The target was the beta-glucoside bgl operon antiterminator from Enterobacterales, or possibly a single domain of it. The binder was a 63-residue miniprotein.

Target sequence: MAQTMQSVKMLKDIFNLVQYHFKQQIDTDSINYSRFLVHMQFFLQRLQEGELDGARDSFLLVQVIKAYPDAYRCALLIRDYVKAQLDITLGGNELLWLTVHLVRIAGLDA

Starting binder: MTLRELFREYAVRTVREVRARDGTATVASVMEAMRPYFPRDAEPYDPYADMKAIVREVVRELQ

The predicted pose of the binder on its target:
């Protein structure tokens, strides 16, 4: 197992950041929380292993930002947190998929 | 728009771009063009596989 004490702290901090941003109490017994937690665990592991897909412009990122700007703003907060904690700069691909997961956990996809 | 609808728009645009580039578009060539924009390692949720299903529909529809 490669998960560290820092990774556990970061998961807690990111979850609190997301709840604060959306002004929601996310049910930690929900399947959406479980999916978010698993996604974030794998995401942090990939970052620490240096496996970023790089920043590329994409039509999908542009459209997701237009449709869900508040979720994108939350993804940017996570980007800033990751830069501060790990000195890793997230690119457009990572921001896209973070935003998609935030749309789902915040219940914005209707 | 829903996420599904946004993903489908992206698939339609990519099919058209690949056809313009290559003269034709197949599921394989469209997915190859999309590869750099998707996570490279498997996750419990695999958005690349979900997109492939959408691309199959779009290629069939735009024959």

The site was mostly helical. It combined the target's nonpolar and aromatic Phe42, Phe59, Leu60, Tyr68, Trp97 and Val100 with its charged Arg35, Arg46, Glu49, Glu51 and Arg104.

Every structure here was computed, and every effect on binding is a prediction rather than a measurement. Each step mutated the best binder so far, called the reference, and was compared with it.

## Step 1: Leu3Lys, Phe7Leu, Pro39Lys, Asp41Pro

The binder's Leu3 nestled among the target's Tyr68, Val100, Val103, Arg104 and Asp109. Phe7 lay against the target's Leu60 and Trp97, Pro39 shared that tryptophan, and Asp41 grazed the target's Arg46.

The modelled interaction got much weaker, and the variant could not be placed reliably. A charge in the largely nonpolar surroundings of position 3 was a plausible cause, though any of the mutations could have contributed.

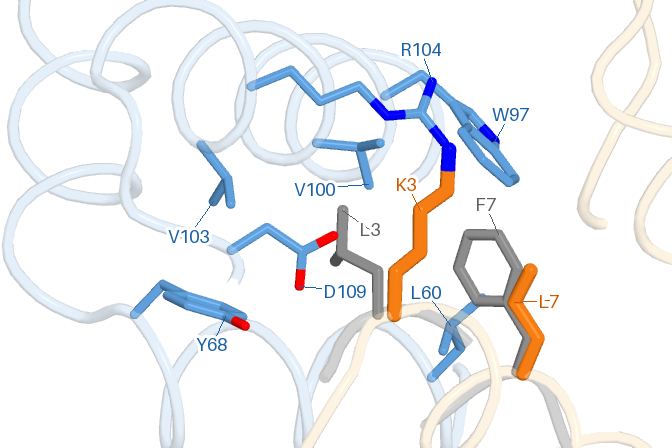
Leu3Lys and Phe7Leu laid onto the reference pose, with old side chains gray, new ones orange and target residues, including Leu60, Tyr68 and Trp97, blue. Each close-up shows one of several predicted models, with close polar atoms joined by dashes; the discussion ignores those that don't recur across predictions.

## Step 2: Phe7Trp, Tyr10Asn, Arg40Thr, Asp41Lys

Alongside Phe7 in the first helix, Tyr10 covered the target's Phe59 and Leu60. In the binder's loop, Arg40 touched the target's Asp53, and Asp41 was again replaced.

This set weakened the modelled interaction and left the pose uncertain. Small, polar asparagine may have been a poor cover for two hydrophobic side chains.

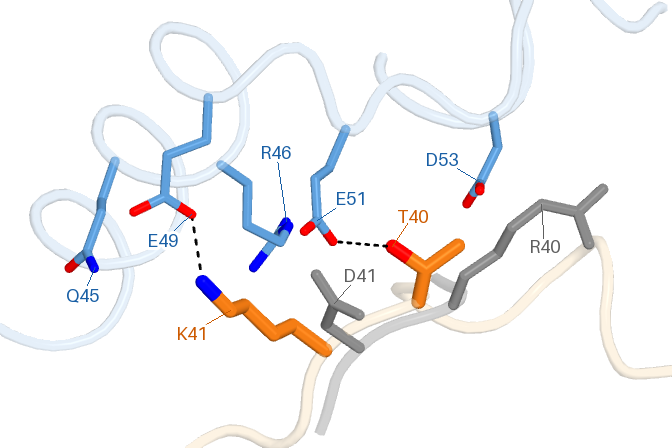
Asp41Lys and Arg40Thr near the target's Arg46, Glu49, Glu51 and Asp53.

## Step 3: Leu3Ala, Tyr37Leu, Pro39Asn, Pro47Trp

Besides Leu3, these mutations involved three binder residues around the target's Trp97. Both prolines rested on it, while Tyr37 made a backbone hydrogen bond to it and touched the target's Ser58.

A far weaker modelled interaction followed, with no dependable pose. Alanine probably left space unfilled at position 3, and the changes around the tryptophan may have added to the loss.

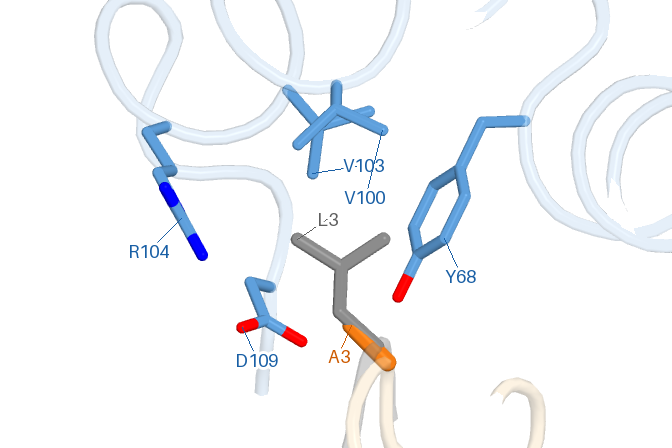
Leu3Ala overlaid on the reference pose, by the target's Tyr68, Val100 and Val103.

## Step 4: Asp41Arg

The binder's Asp41 had only a glancing contact with the target's Arg46.

The modelled interaction got stronger, and this variant became the reference. Arg41 lay against the target's Arg46 and formed a salt bridge with its Glu49, while the binder's Leu6 and Tyr45 picked up the target's Tyr68 and Val38, respectively. A long, positive side chain likely suited the nearby glutamate better than a short acid did.

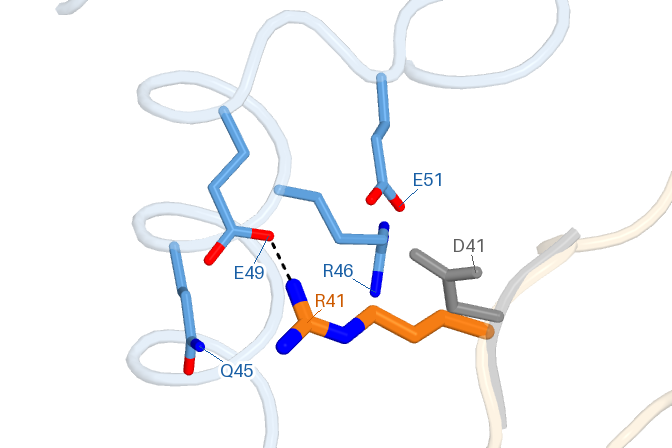
Asp41Arg with the target's Gln45, Arg46, Glu49 and Glu51.

## Step 5: Arg13Met, Pro39Glu, Ala42Asp, Glu43Thr

The binder's Arg13 leaned on the target's Phe59, and Pro39 on its Trp97. Ala42 had no consistent partner, while Glu43 formed a salt bridge with the target's Arg46.

The modelled interaction weakened sharply. Met13 kept the phenylalanine contact and Asp42 took over the salt bridge from position 43, but Glu39 made no lasting contact. The binder's Arg41 also lost the target's Glu49 and sat close to its like-charged Arg46, suggesting a less favorable loop arrangement.

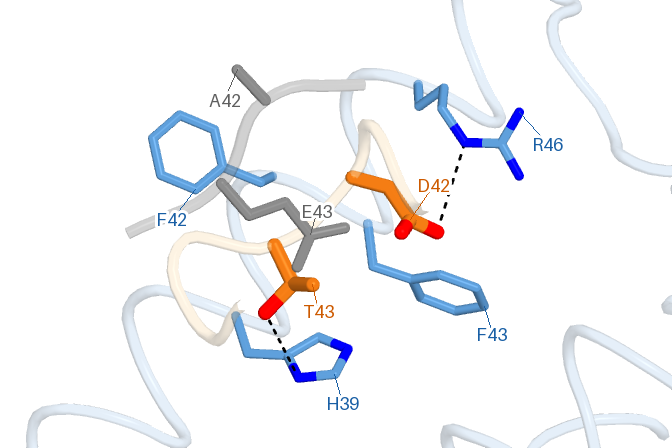
Glu43Thr and Ala42Asp near the target's His39, Phe42 and Arg46.

## Step 6: Leu3Asp, Leu6Lys, Pro36Lys, Pro47Trp

The binder's Leu3 and Leu6 flanked the target's Tyr68, with Leu6 also reaching its Gln63 and Val64. Pro36 made a backbone hydrogen bond to the target's Asn93, and Pro47 met its Trp97.

The variant's modelled interaction was much weaker, and no convincing pose emerged. Charging both leucine positions probably spoiled their hydrophobic fit.

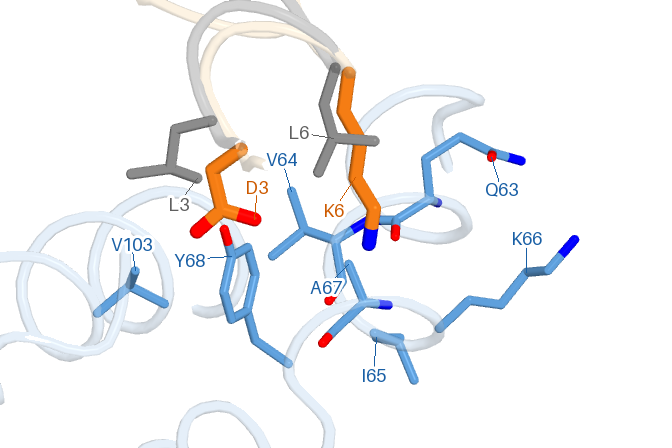
Leu3Asp and Leu6Lys laid onto the reference pose, beside the target's Gln63, Val64 and Tyr68.

## Step 7: Pro44Glu

In the binder's loop, Pro44 sat against the target's Val38 and Phe42.

This mutation made the modelled interaction weaker. Glu44 merely brushed the target's His39, and although the binder's Tyr45 and Pro47 found new partners, its Tyr37 and Pro39 lost contacts with the target's Trp97. In this background, proline apparently helped position the loop.

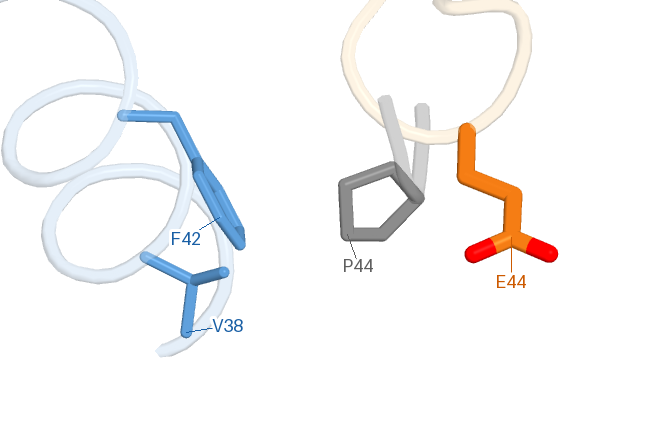
Pro44Glu beside the target's Val38 and Phe42.

## Step 8: Met1Ser, Leu3Phe, Phe38Glu, Arg41Glu

Near Leu3, the binder's Met1 made a backbone hydrogen bond to the target's Tyr68. Phe38 lay on the target's Trp97, and Arg41 paired with its Glu49.

Together these left the modelled interaction far weaker. Ser1 hydrogen-bonded to the target's Asp109 and Phe3 kept the leucine's partners, but neither new glutamate held a contact. Losing aromatic packing and a salt bridge in the loop was the likelier explanation.

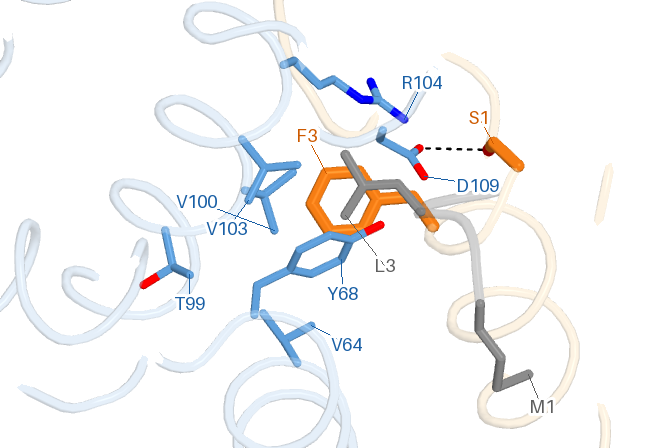
Leu3Phe and Met1Ser near the target's Val64, Tyr68, Val103 and Asp109.

## Step 9: Glu9Pro, Tyr10Leu, Ala25Val, Arg40Ser

The binder's Glu9 skimmed the target's Gln63, and Tyr10 covered its Phe59 and Leu60. Ala25 had no regular partner, and Arg40 now lay near the target's like-charged Arg56.

The modelled interaction fell off steeply, with no trustworthy pose. Proline cannot donate a backbone hydrogen bond, so it may have distorted the first helix just where an aromatic ring was also removed.

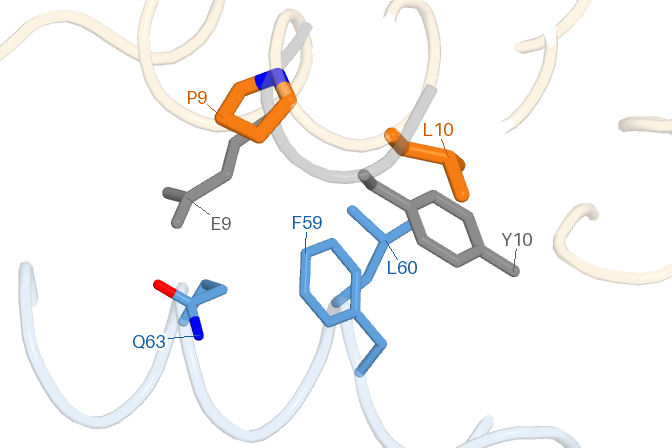
Tyr10Leu and Glu9Pro by the target's Phe59, Leu60 and Gln63.

## Step 10: Phe7Trp, Arg40Thr, Pro44Leu, Met51Ile

The binder's Phe7 fitted among the target's Leu60, Trp97 and Val100, and Pro44 against its Val38 and Phe42. Arg40 was near the target's Arg56, while Met51 made no persistent contact.

Here the modelled interaction became much weaker and the placement unreliable. Tryptophan may have been too bulky at position 7, but both variants carrying it also carried Arg40Thr and other mutations.

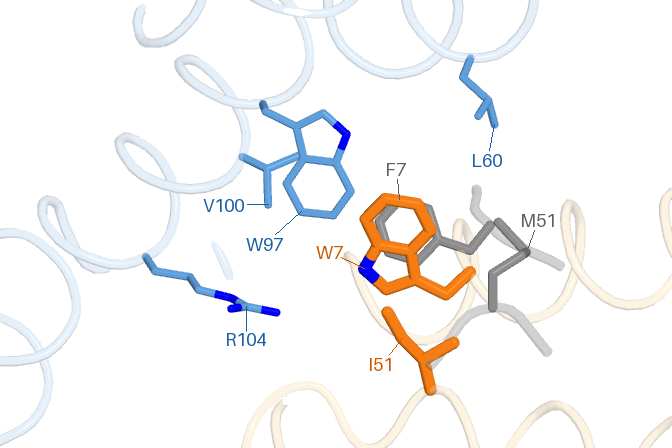
Phe7Trp and Met51Ile with the target's Leu60, Trp97, Val100 and Arg104.

## Step 11: Phe7Lys, Glu9Leu, Tyr10Asp

The binder's Phe7 and Tyr10 met the target's Leu60 and its hydrophobic neighbors, while Glu9 hardly reached the target's Gln63.

The result was a far weaker modelled interaction without a settled pose. Charged groups are costly to shield from water, which likely made them poor replacements for these rings.

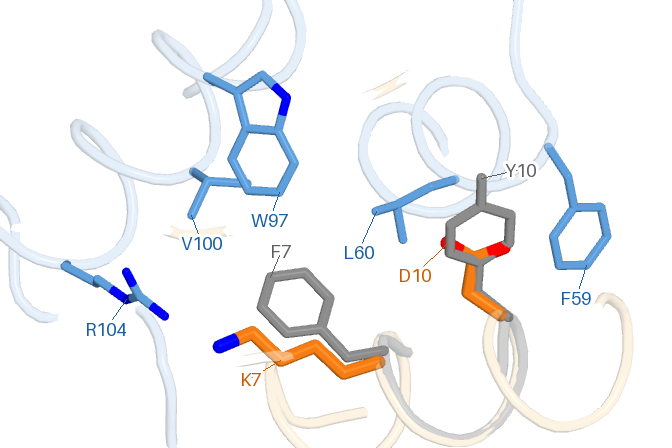
Tyr10Asp and Phe7Lys overlaid on the reference pose, near the target's Phe59, Leu60 and Trp97.

## Step 12: Leu6Ser, Tyr37His, Arg41His

The binder's Leu6 touched the target's Gln63, Val64 and Tyr68. Tyr37 engaged the target's Ser58 and Trp97, and Arg41 its Arg46 and Glu49.

The modelled interaction was greatly weakened. Ser6 and His37 made only faint contacts, and His41 had no stable partner. The smaller side chains seemed to fall short, and histidine, being mostly neutral, is a poor substitute in a salt bridge.

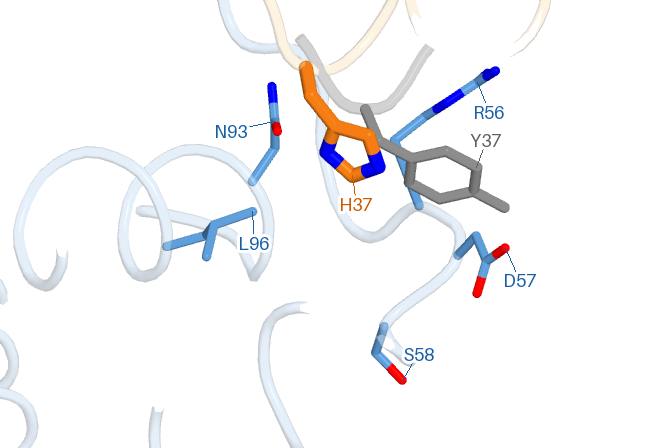
Tyr37His among the target's Arg56, Ser58, Asn93 and Leu96.

## Step 13: Glu9Ala, Pro44Glu, Pro47Asp

The binder's Glu9 was at the fringe of the target's Gln63. Pro44 rested on the target's Val38 and Phe42, and Pro47 on its Trp97.

The modelled interaction strengthened, and all three mutations entered the reference. Asp47 kept the tryptophan contact, hydrogen-bonded to the target's His101 and formed a salt bridge with its Arg104. Glu44 lay on the target's Phe42, and Ala9 grazed its Phe59. Since Pro44Glu alone had been unfavorable, the new bonds at position 47 were the likeliest source of the gain, although Pro47Asp was never tried separately.

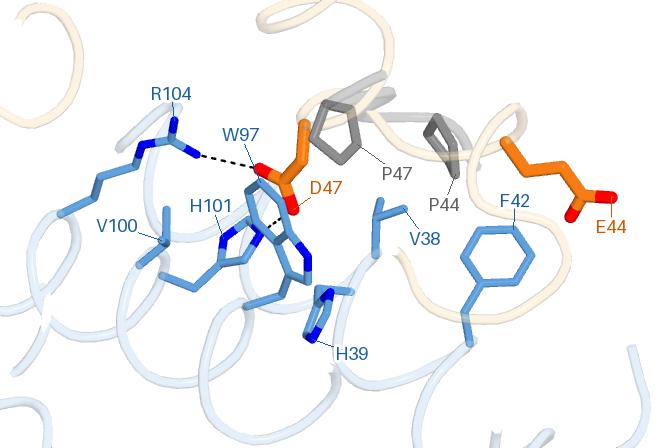
Pro47Asp and Pro44Glu with the target's Phe42, Trp97, His101 and Arg104.

## Step 14: Arg13Tyr, Arg41Ile, Asp46Glu

The binder's Arg13 touched the target's Phe59, and Arg41 now only skirted its Gln45 and Glu49. The binder's Asp46 formed a salt bridge with the target's Arg35.

These mutations gave a much weaker modelled interaction and a doubtful pose. Removing two positive charges may have mattered, but the cause could not be pinned down.

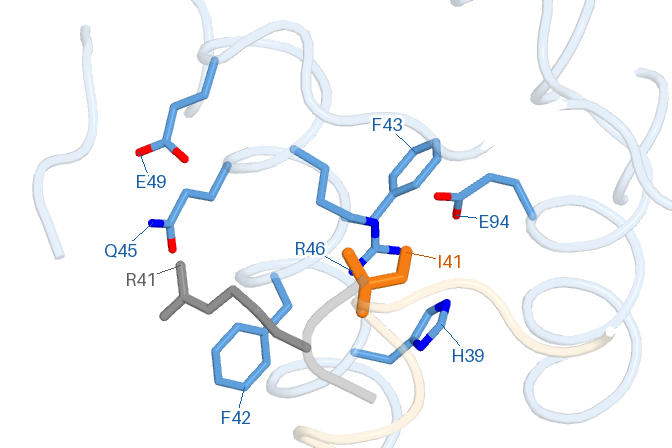
Arg41Ile laid onto the reference pose, near the target's Gln45, Arg46 and Glu49.

## Step 15: Arg13Leu

The binder's Arg13 had the target's Phe59 as its partner.

With this single change, the modelled interaction got much weaker. Leu13 still touched the target's Phe59, as did the binder's Ala9, while Glu44 lost the target's Phe42. These small shifts did not explain so large a drop. Arginine's charge, perhaps attracted to the aromatic ring, may have supplied something that packing alone could not.

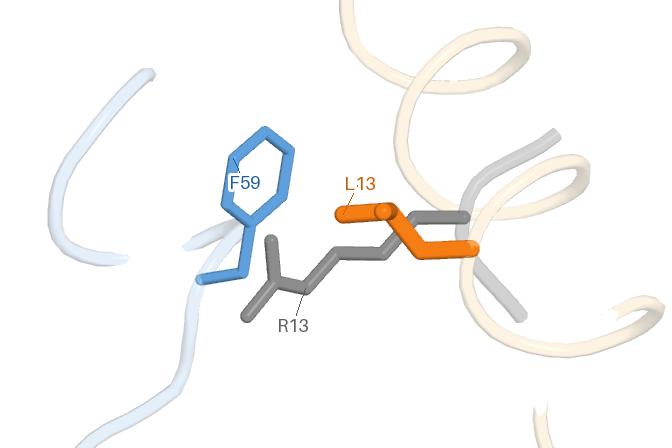
Arg13Leu next to the target's Phe59.

## Step 16: Asp50Glu

The binder's Asp50 formed salt bridges with the target's Arg35 and Arg104.

The modelled interaction was essentially unchanged, and the reference kept aspartate. Glu50 reached the same arginines, suggesting that this position tolerated an acid of either length.

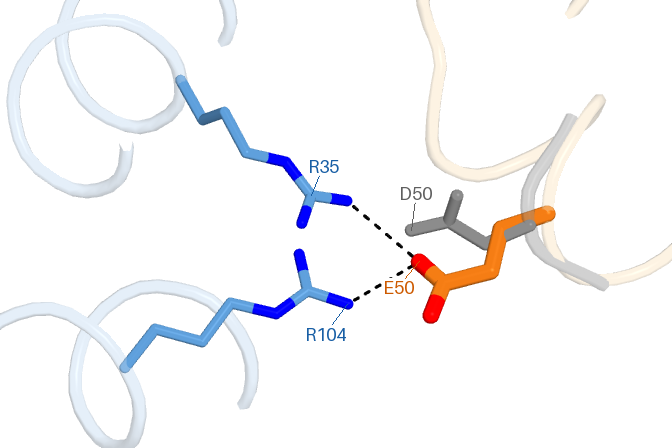
Asp50Glu with the target's Arg35 and Arg104.

## Step 17: Tyr10Phe, Thr26Ser, Tyr37Ile, Lys52Arg

The binder's Tyr10 covered the target's Phe59 and Leu60. Tyr37 lay along the target's Arg56 and Ser58, with a backbone hydrogen bond to its Trp97. Thr26 and Lys52 had no steady partners.

A stronger modelled interaction made this the new reference. Phe10 kept the tyrosine's contacts, while Ile37 kept the hydrogen bond and shifted onto the target's Leu96. The binder's Phe38 gained a backbone hydrogen bond to the target's Asn93, and Ser26 and Arg52 stayed unengaged. A better nonpolar fit may have helped, though no mutation was isolated.

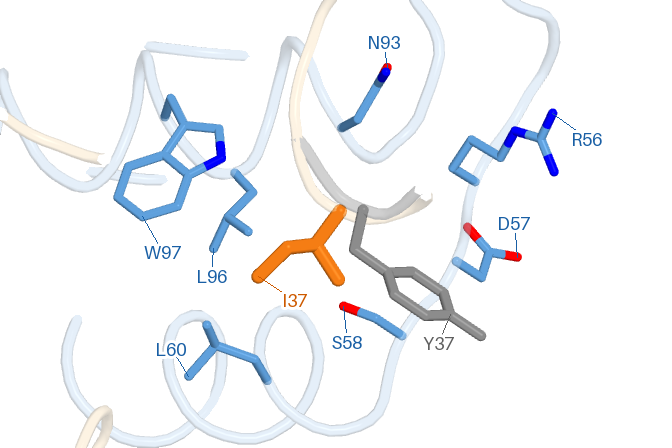
Tyr37Ile among the target's Arg56, Ser58, Asn93, Leu96 and Trp97.

## Step 18: Arg13Glu, Arg40Val, Val59Ile

The binder's Arg13 rested on the target's Phe59, and Arg40 on its Glu51. The binder's Val59 made no regular contact.

The modelled interaction weakened considerably. Glu13 still met the phenylalanine, but Val40 and Ile59 had no partners. The binder's Phe10 and Ile37 also lost the target's Phe59 and Leu96, respectively. Reversing the charge at position 13 was a likely contributor, since every variant without that arginine fared poorly.

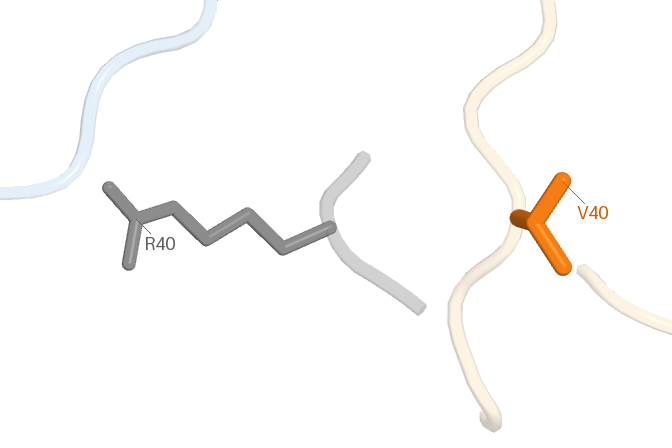
Arg40Val, with the old binder laid onto the new pose and no target residue close enough to be drawn.

## The final design

The best design came from step 17 and carried Glu9Ala, Tyr10Phe, Thr26Ser, Tyr37Ile, Asp41Arg, Pro44Glu, Pro47Asp and Lys52Arg. Its modelled interaction was far stronger than the starting binder's, and its interface was predicted with confidence.

Final binder: MTLRELFRAFAVRTVREVRARDGTASVASVMEAMRPIFPRRAEEYDDYADMRAIVREVVRELQ

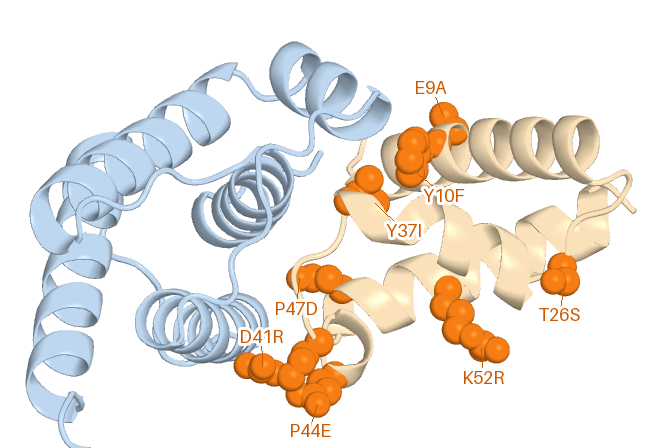
The final complex, with the target pale blue, the binder pale orange and the side chains that differ from the start as orange spheres.

## What this target wants

The predictions favored a hydrophobic face on the binder's first helix. Leu3 and Leu6 flanked the target's Tyr68, and Phe7 and Phe10 covered its Phe59, Leu60, Trp97 and Val100. The binder's Ile37, Phe38 and Pro39 added nonpolar packing around the target's Leu96 and Trp97, and its Tyr45 met the target's Phe42 and Arg46.

Around that core, they favored matched charges: the binder's Arg41 facing the target's Glu49 and Glu51, and acids at binder positions 46, 47 and 50 facing the target's Arg35, with Asp47 also reaching its His101 and Arg104. Arginine was preferred at binder position 13, even over a leucine that touched the same partner.

The modelled interaction suffered when the hydrophobic positions became charged or much smaller, when proline entered the first helix, or when Arg41 was removed, although those changes always came with others. Replacing the binder's Pro44 called for caution, because glutamate there was unfavorable alone and was kept only alongside Glu9Ala and Pro47Asp.